Client: My target is a Knr4/Smi1-like domain-containing protein from Crossiella: MTTWNADHIRATLTAAAAKDPAGDYTLHPVLSEAAVAGFEAQHGITLPEDYRTFLLQVGNGGAGPDYGVHPLGETEPSPGGTLEIAEIGCDHYHHLVLTGPSRGRIWLDPNSGAGSAANFHDWYLTWLAAL

My starting design is an 81-residue minibinder: MTAVEKYKKRKSELRKIANELEEELKEKGITDKDILYIMLSEPKYERGTSKEFKEFFEGLSEDAQEIIRKHFKRFKEVRKQ

Modelled complex:
Amino acid sequence: MTTWNADHIRATLTAAAAKDPAGDYTLHPVLSEAAVAGFEAQHGITLPEDYRTFLLQVGNGGAGPDYGVHPLGETEPSPGGTLEIAEIGCDHYHHLVLTGPSRGRIWLDPNSGAGSAANFHDWYLTWLAAL
Amino acid sequence: MTAVEKYKKRKSELRKIANELEEELKEKGITDKDILYIMLSEPKYERGTSKEFKEFFEGLSEDAQEIIRKHFKRFKEVRKQ
């Protein structure tokens, strides 16, 4: 089970907001277990654990790499077993792999292993560390 | 309109602009790899947060710089909606 240091993340984002008032460092409120389980049941999927615990412990999207992390439910799982979780820019996206041998990886291209990161946890914390 | 429908509509608008940007940069002889780098750097361009991208951008021809400014302004307008 992935455990997030939510206090550290929130403190880091608050400090970043003070240094960059034009930026958006806001996180949406966390989701309940019922809300996350409802999404999973609706789409017949199980979210990778680190992303799932992020939604429950840290926030339902907002502040994150590039144009930020989408709230759960803004996008739908693709037939190919990926979920668009963030917008990079110019019609490019970070894709969370939901099924198969690459489950839990973040891909730039939804059809290949051209990856952004090994998992959501490392992807998010790498960005956070560079603020 | 649902959140999913709004997202799909915005995505469609961004895709049209991205295709035009790609075509215009290719006409100026910019490689596919550099075009991808430009596109992935849009948020850094808008926020002025990357010295590396700024140096890359300033090294492009003035024609290429103007193409990028034009289309990044169009992306910004779509994102305001």

Where does it sit?

Consultant: Binder helix 1 faces the target's acidic E76, E84, E87 and D91. Helices 2 and 4 cover the target patch around Y67, C90 and H92. All structures and binding outcomes here are computed, not measured.

Client: On binder helix 1, K11 pairs with target E84 and touches Y93, while R15 pairs with target D91. On helix 2, E42 hydrogen-bonds to target Y67 and the C90 backbone. Good or bad for binding: K11→R, R15→H and E42→K?

Consultant: Bad, by prediction, so the start remains our reference, the best design so far. R11 keeps its partners, but H15 trades a salt bridge for a hydrogen bond and K42 loses the backbone bond. Either loss could contribute.

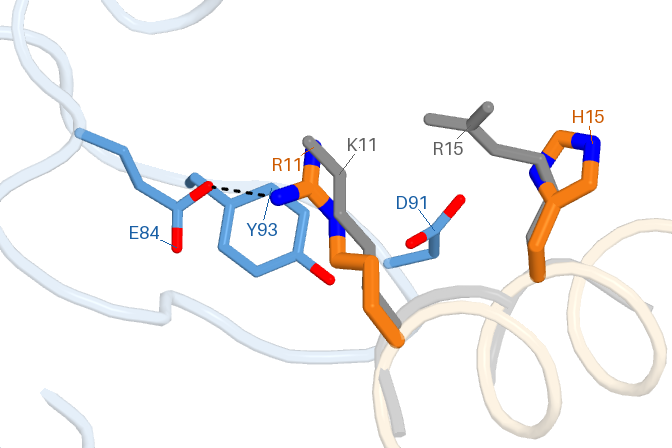
K11→R and R15→H near target E84, D91 and Y93, with old side chains gray, new ones orange and target residues blue. Each close-up shows one of several predicted models, with close polar atoms joined by dashes; the description keeps to bonds found in a majority of the models.

Client: Binder L40 rests against target I88 and H92, and F75, on helix 4, against C90. Are L40→A, E42→Q and F75→Q together neutral for binding?

Consultant: No, they are predicted to be detrimental. Q75 bonds to the target's C90 backbone, but A40 hardly reaches I88 and Q42 loses its hydrogen bonds. Helix 2 probably fits less snugly.

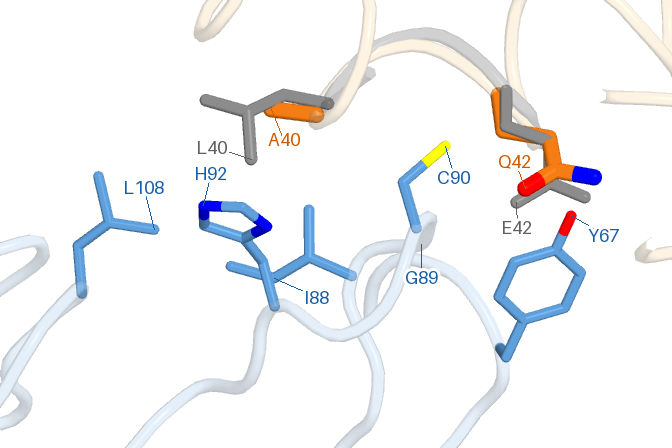
E42→Q and L40→A near target Y67, I88, C90 and H92.

Client: Binder L21, on helix 1, grazes target C90, which E42 also contacts. Are L21→M and E42→S likely to make the binder stickier?

Consultant: Yes, it is predicted to be stickier, and this mutant becomes the reference. M21 makes no lasting contact. S42 keeps the hydrogen bond to target Y67, and binder E46 and R79 now bond there too, though R79 loses its salt bridge to target E87. A small, uncharged serine may suit this acidic surface, but M21 could contribute.

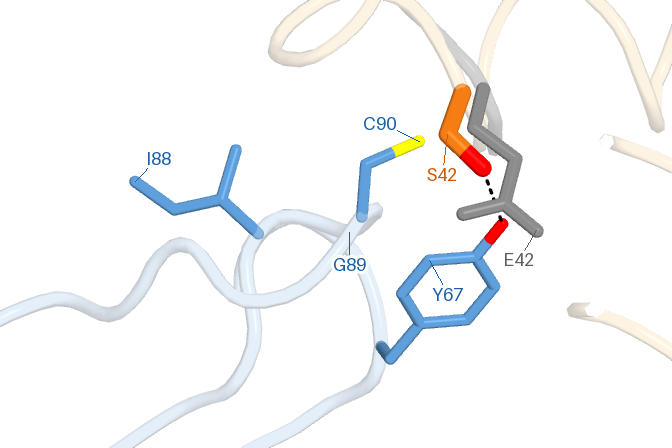
E42→S near target Y67, G89 and C90.

Client: Binder A18, on helix 1, skims target C90 and D91. R79, on helix 4, bonds to target Y67 and touches E87. Characterise the binding outcome of A18→M with R79→F.

Consultant: Greatly impaired binding is predicted. No reliable arrangement of the complex emerges, so contacts cannot explain it, although phenylalanine cannot supply arginine's hydrogen bond.

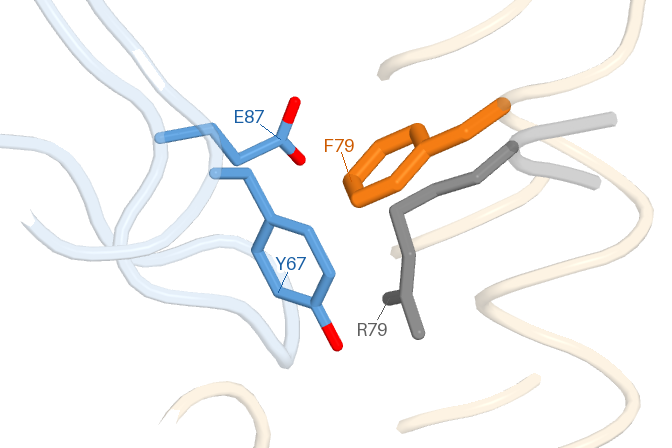
R79→F near target Y67 and E87.

Client: Early in binder helix 1, A3 brushes target E74, and Y7 hydrogen-bonds to H70 and E84. Is the interaction likely to be reinforced by A3→R and Y7→W, plus F75→W beside target C90?

Consultant: No, the prediction has it badly undermined. R3 reaches the target's L72 backbone and W75 still meets C90, but W7 lacks the tyrosine's hydrogen bonds, and binder R79 loses its bond to target Y67. The larger rings may disturb polar pairing.

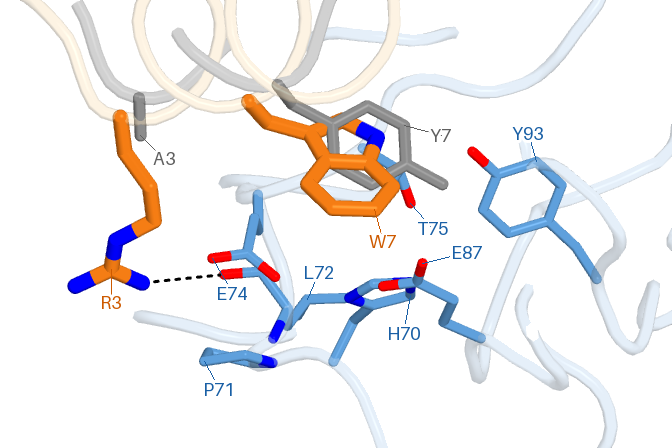
Y7→W and A3→R near target H70, L72, E74 and T75.

Client: Binder V4 touches target E76, P43 lies against target D66 and Y67, and K54, on helix 3, has no regular partner. Good or bad: V4→K, P43→R and K54→W?

Consultant: Good, as modelled, and all three join M21 and S42 in the reference. K4 adds a salt bridge to target E76, R43 keeps proline's partners, and W54 stays unengaged. Positive charge near target acids plausibly helps, though no substitution is tested alone.

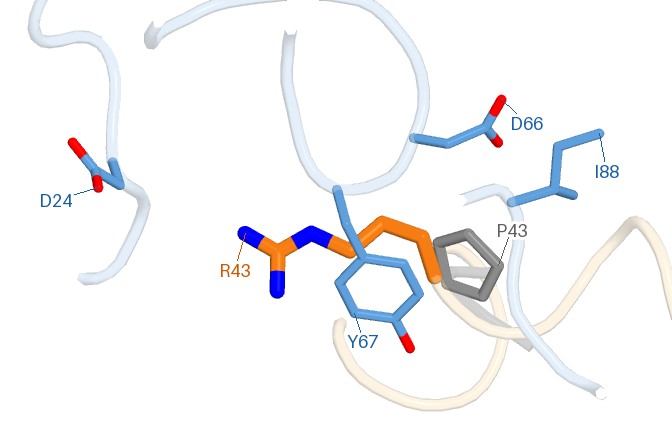
P43→R near target D24, D66 and Y67.

Client: Binder S42 bonds to target Y67, and F72, on helix 4, leans on C90. Is S42→Q with F72→K a neutral change?

Consultant: No, it is computed to be strongly detrimental. Both still touch the target, but glutamine again misses the Y67 hydrogen bond, and K72 brings charge to a spot that may prefer a nonpolar ring.

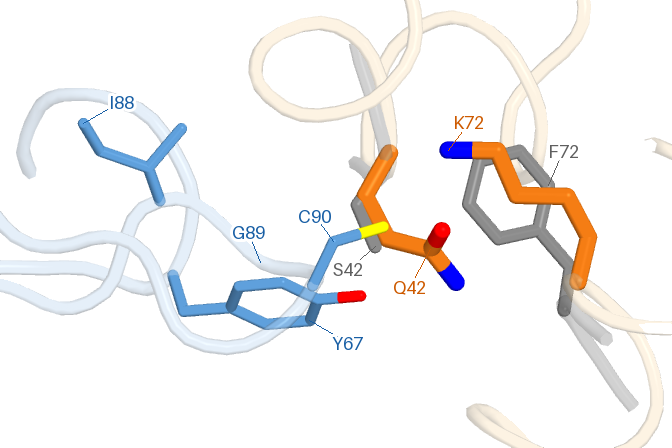
S42→Q and F72→K near target Y67, G89 and C90.

Client: Binder R43 touches target D66 and Y67, and R79 bonds to Y67. Would R43→Q and R79→Y make the binder stickier?

Consultant: No, it is expected to be far less sticky. Q43 bonds to the target's D66 backbone and Y79 to E87, but position 79 leaves target Y67. New hydrogen bonds apparently cannot offset that departure and the lost positive charge.

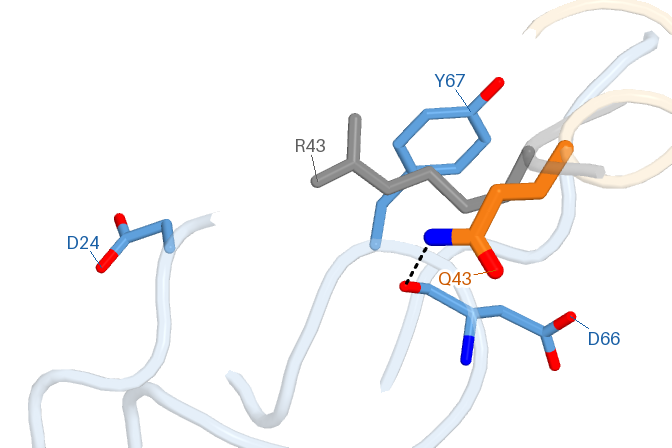
R43→Q near target D24, D66 and Y67.

Client: Binder L36, on helix 2, meets target H92, while F72 and R79 meet C90 and Y67 respectively. Characterise the outcome of L36→W, F72→T and R79→K.

Consultant: Severely impaired binding, by prediction. The binder cannot be placed with confidence, so the cause stays unresolved.

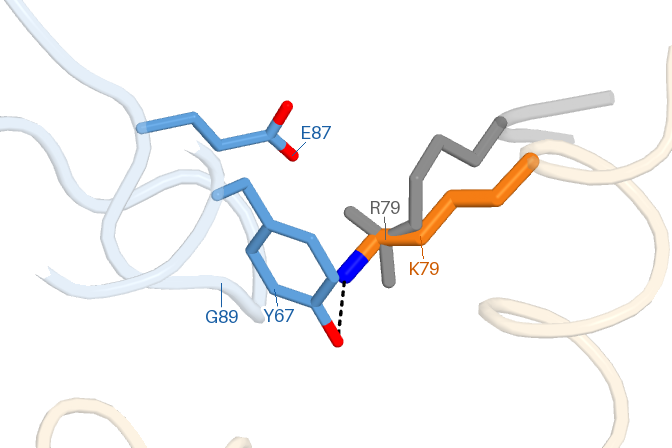
R79→K near target Y67, E87 and G89.

Client: Binder R47, on helix 2, pairs with target D20 and touches A22. M21 grazes target C90, where F72 rests. Would M21→I, R47→Y and F72→S reinforce the interaction?

Consultant: No, it is predicted to be heavily undermined, with no dependable structure to inspect. Removing both a charge partner and a nonpolar contact is a possible cause.

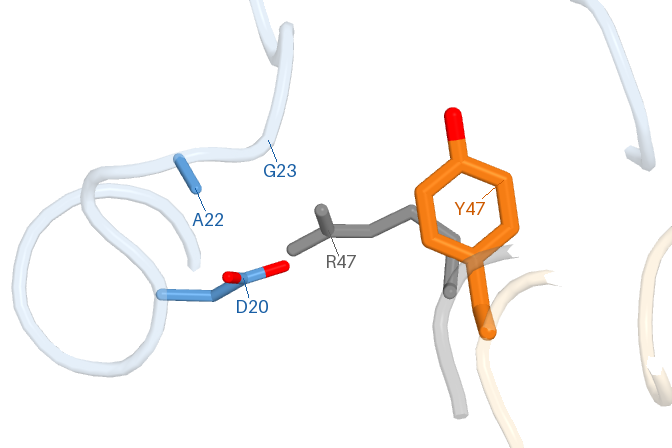
R47→Y near target D20, A22 and G23.

Client: Binder R10 and K11 form salt bridges with target E87 and E84 respectively. Good or bad: R10→Y with K11→D?

Consultant: Very bad for predicted binding. The new contacts are uncertain, but both positive charges are gone, and the target's acids would probably repel aspartate.

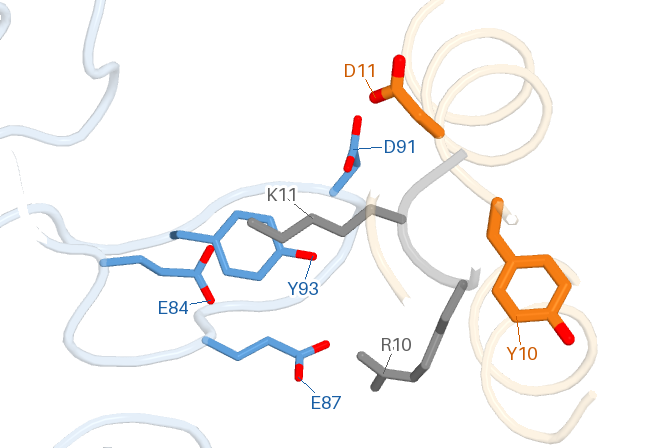
K11→D and R10→Y near target E84, E87 and Y93.

Client: Binder A3, loop residue I30 and helix 2's D34 have no consistent target contact in the reference. Are A3→M, I30→L and D34→E neutral?

Consultant: Yes, about neutral as computed, so the reference stands. The replacements also stay off the target, which probably explains the tolerance.

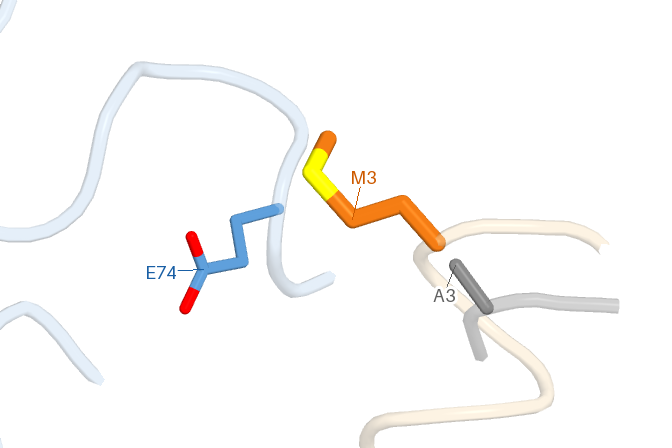
A3→M near target E74.

Client: Back to binder R43, F72 and R79, which cover target D66, Y67 and C90. Are R43→N, F72→H and R79→K likely to add stickiness?

Consultant: No, this mutant is modelled as less sticky. N43's backbone bonds to target Y67, but H72 scarcely reaches C90, and K79 leaves Y67 for a salt bridge with target E87. Thinner coverage of that patch may be the cost.

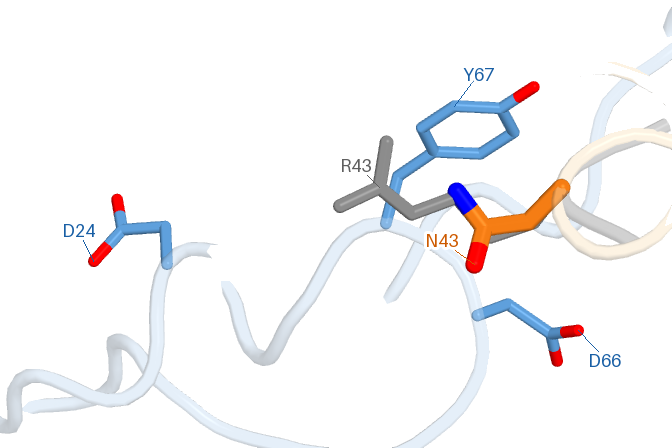
R43→N near target D24, D66 and Y67.

Client: Binder K11 pairs with target E84, L36 touches H92, and L40 nestles among target I88, H92 and L108. Characterise the outcome of K11→R, L36→M and L40→K.

Consultant: Predicted binding is sharply impaired. R11 adds bonds to target D91 and Y93, and M36 keeps H92. K40 loses H92 and puts charge against the target's nonpolar I88 and L108, making it my main suspect.

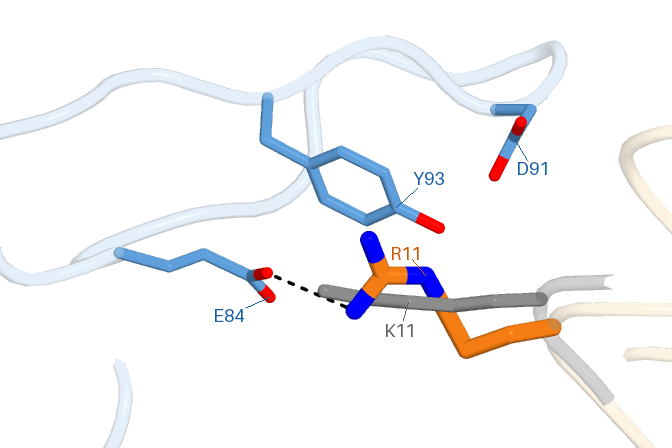
K11→R near target E84, D91 and Y93.

Client: With binder S42 bonding to target Y67 and F75 touching C90, would S42→V and F75→W reinforce the interaction?

Consultant: No, it is expected to be greatly undermined. V42 has no hydroxyl and loses target Y67. W75 bonds to that tyrosine while binder R79 loses its bond, as in the earlier W75 mutant, so the bulky ring may displace the arginine.

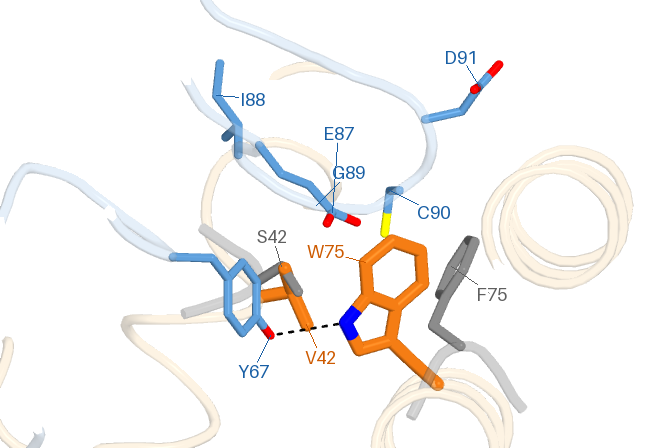
S42→V and F75→W near target Y67, G89 and C90.

Client: Binder L14 touches target D91, A18 skims C90 and D91, and M39 lies across C90 and H92. Good or bad: L14→K, A18→I and M39→R?

Consultant: Very bad, the prediction says, despite new contacts. I18 packs more closely, and R39 hydrogen-bonds to methionine's former partners. K14 takes target E87, while binder R10 switches to target E74. Extra positive charges may disrupt existing pairs.

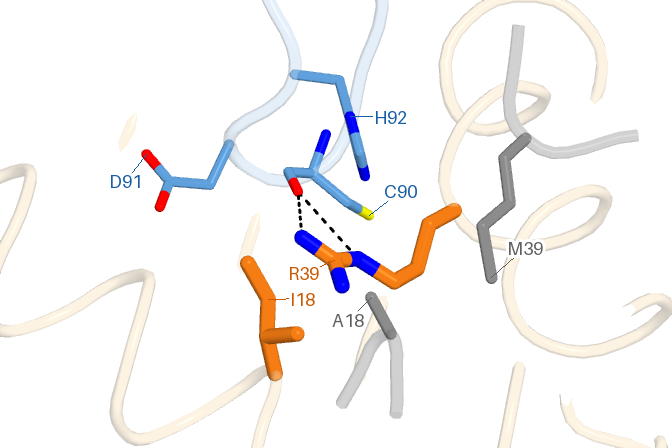
M39→R and A18→I near target C90, D91 and H92.

Client: Binder K4 pairs with target E76, and Y7 touches T75 and bonds to E84. Is K4→F with Y7→H neutral?

Consultant: Yes, predicted binding is about the same, and the reference stays. F4 spreads over target E74, T75 and E76, perhaps offsetting the lost salt bridge, while H7 preserves the bond to target E84.

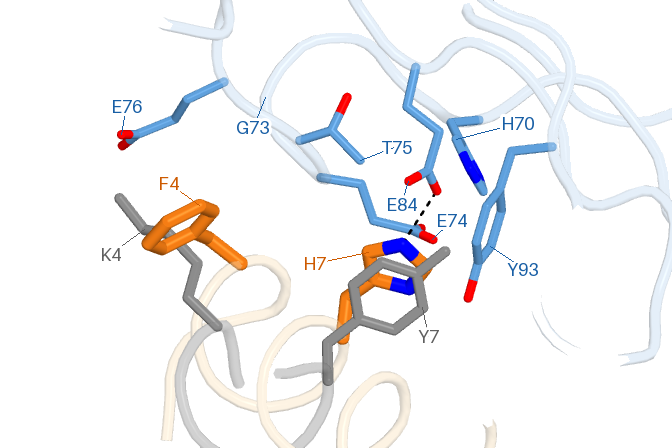
Y7→H and K4→F near target E74, T75, E76 and E84.

Client: Which design is best overall?

Consultant: The one carrying V4→K, L21→M, E42→S, P43→R and K54→W, predicted to bind far better than the start: MTAKEKYKKRKSELRKIANEMEEELKEKGITDKDILYIMLSSRKYERGTSKEFWEFFEGLSEDAQEIIRKHFKRFKEVRKQ

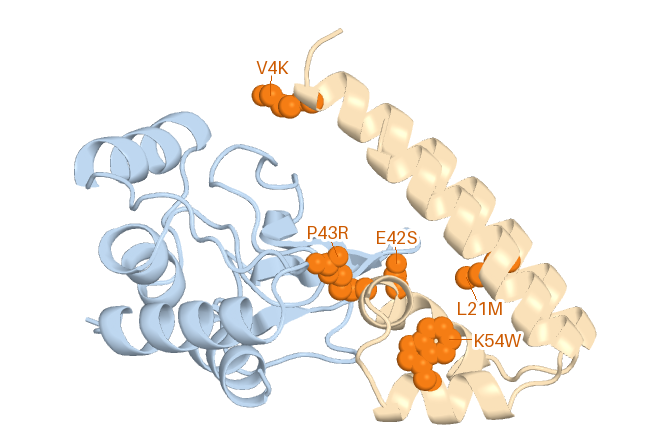
The final complex, with the target pale blue, the binder pale orange and side chains that differ from the start as orange spheres.

Client: What does this target want from a binder?

Consultant: Substitutions come in groups here, so individual preferences are inferred. The predictions favor positive side chains at binder positions 10, 11, 15 and 47, facing target E87, E84, D91 and D20 respectively, and a hydrogen-bond donor at 7 for target E84. Position 4 appears to accept either lysine or an aromatic ring.

Around target Y67, they favor serine at binder position 42, glutamate at 46 and arginines at 43 and 79. Over target I88, C90 and H92, they favor the binder's nonpolar L36, M39, L40, F72 and F75.

They argue against charged or polar replacements in that nonpolar group, an acid at 11, tryptophan at 7 or 75, and aromatic rings at 79. Added contacts do not reliably make up for disturbing the established ones.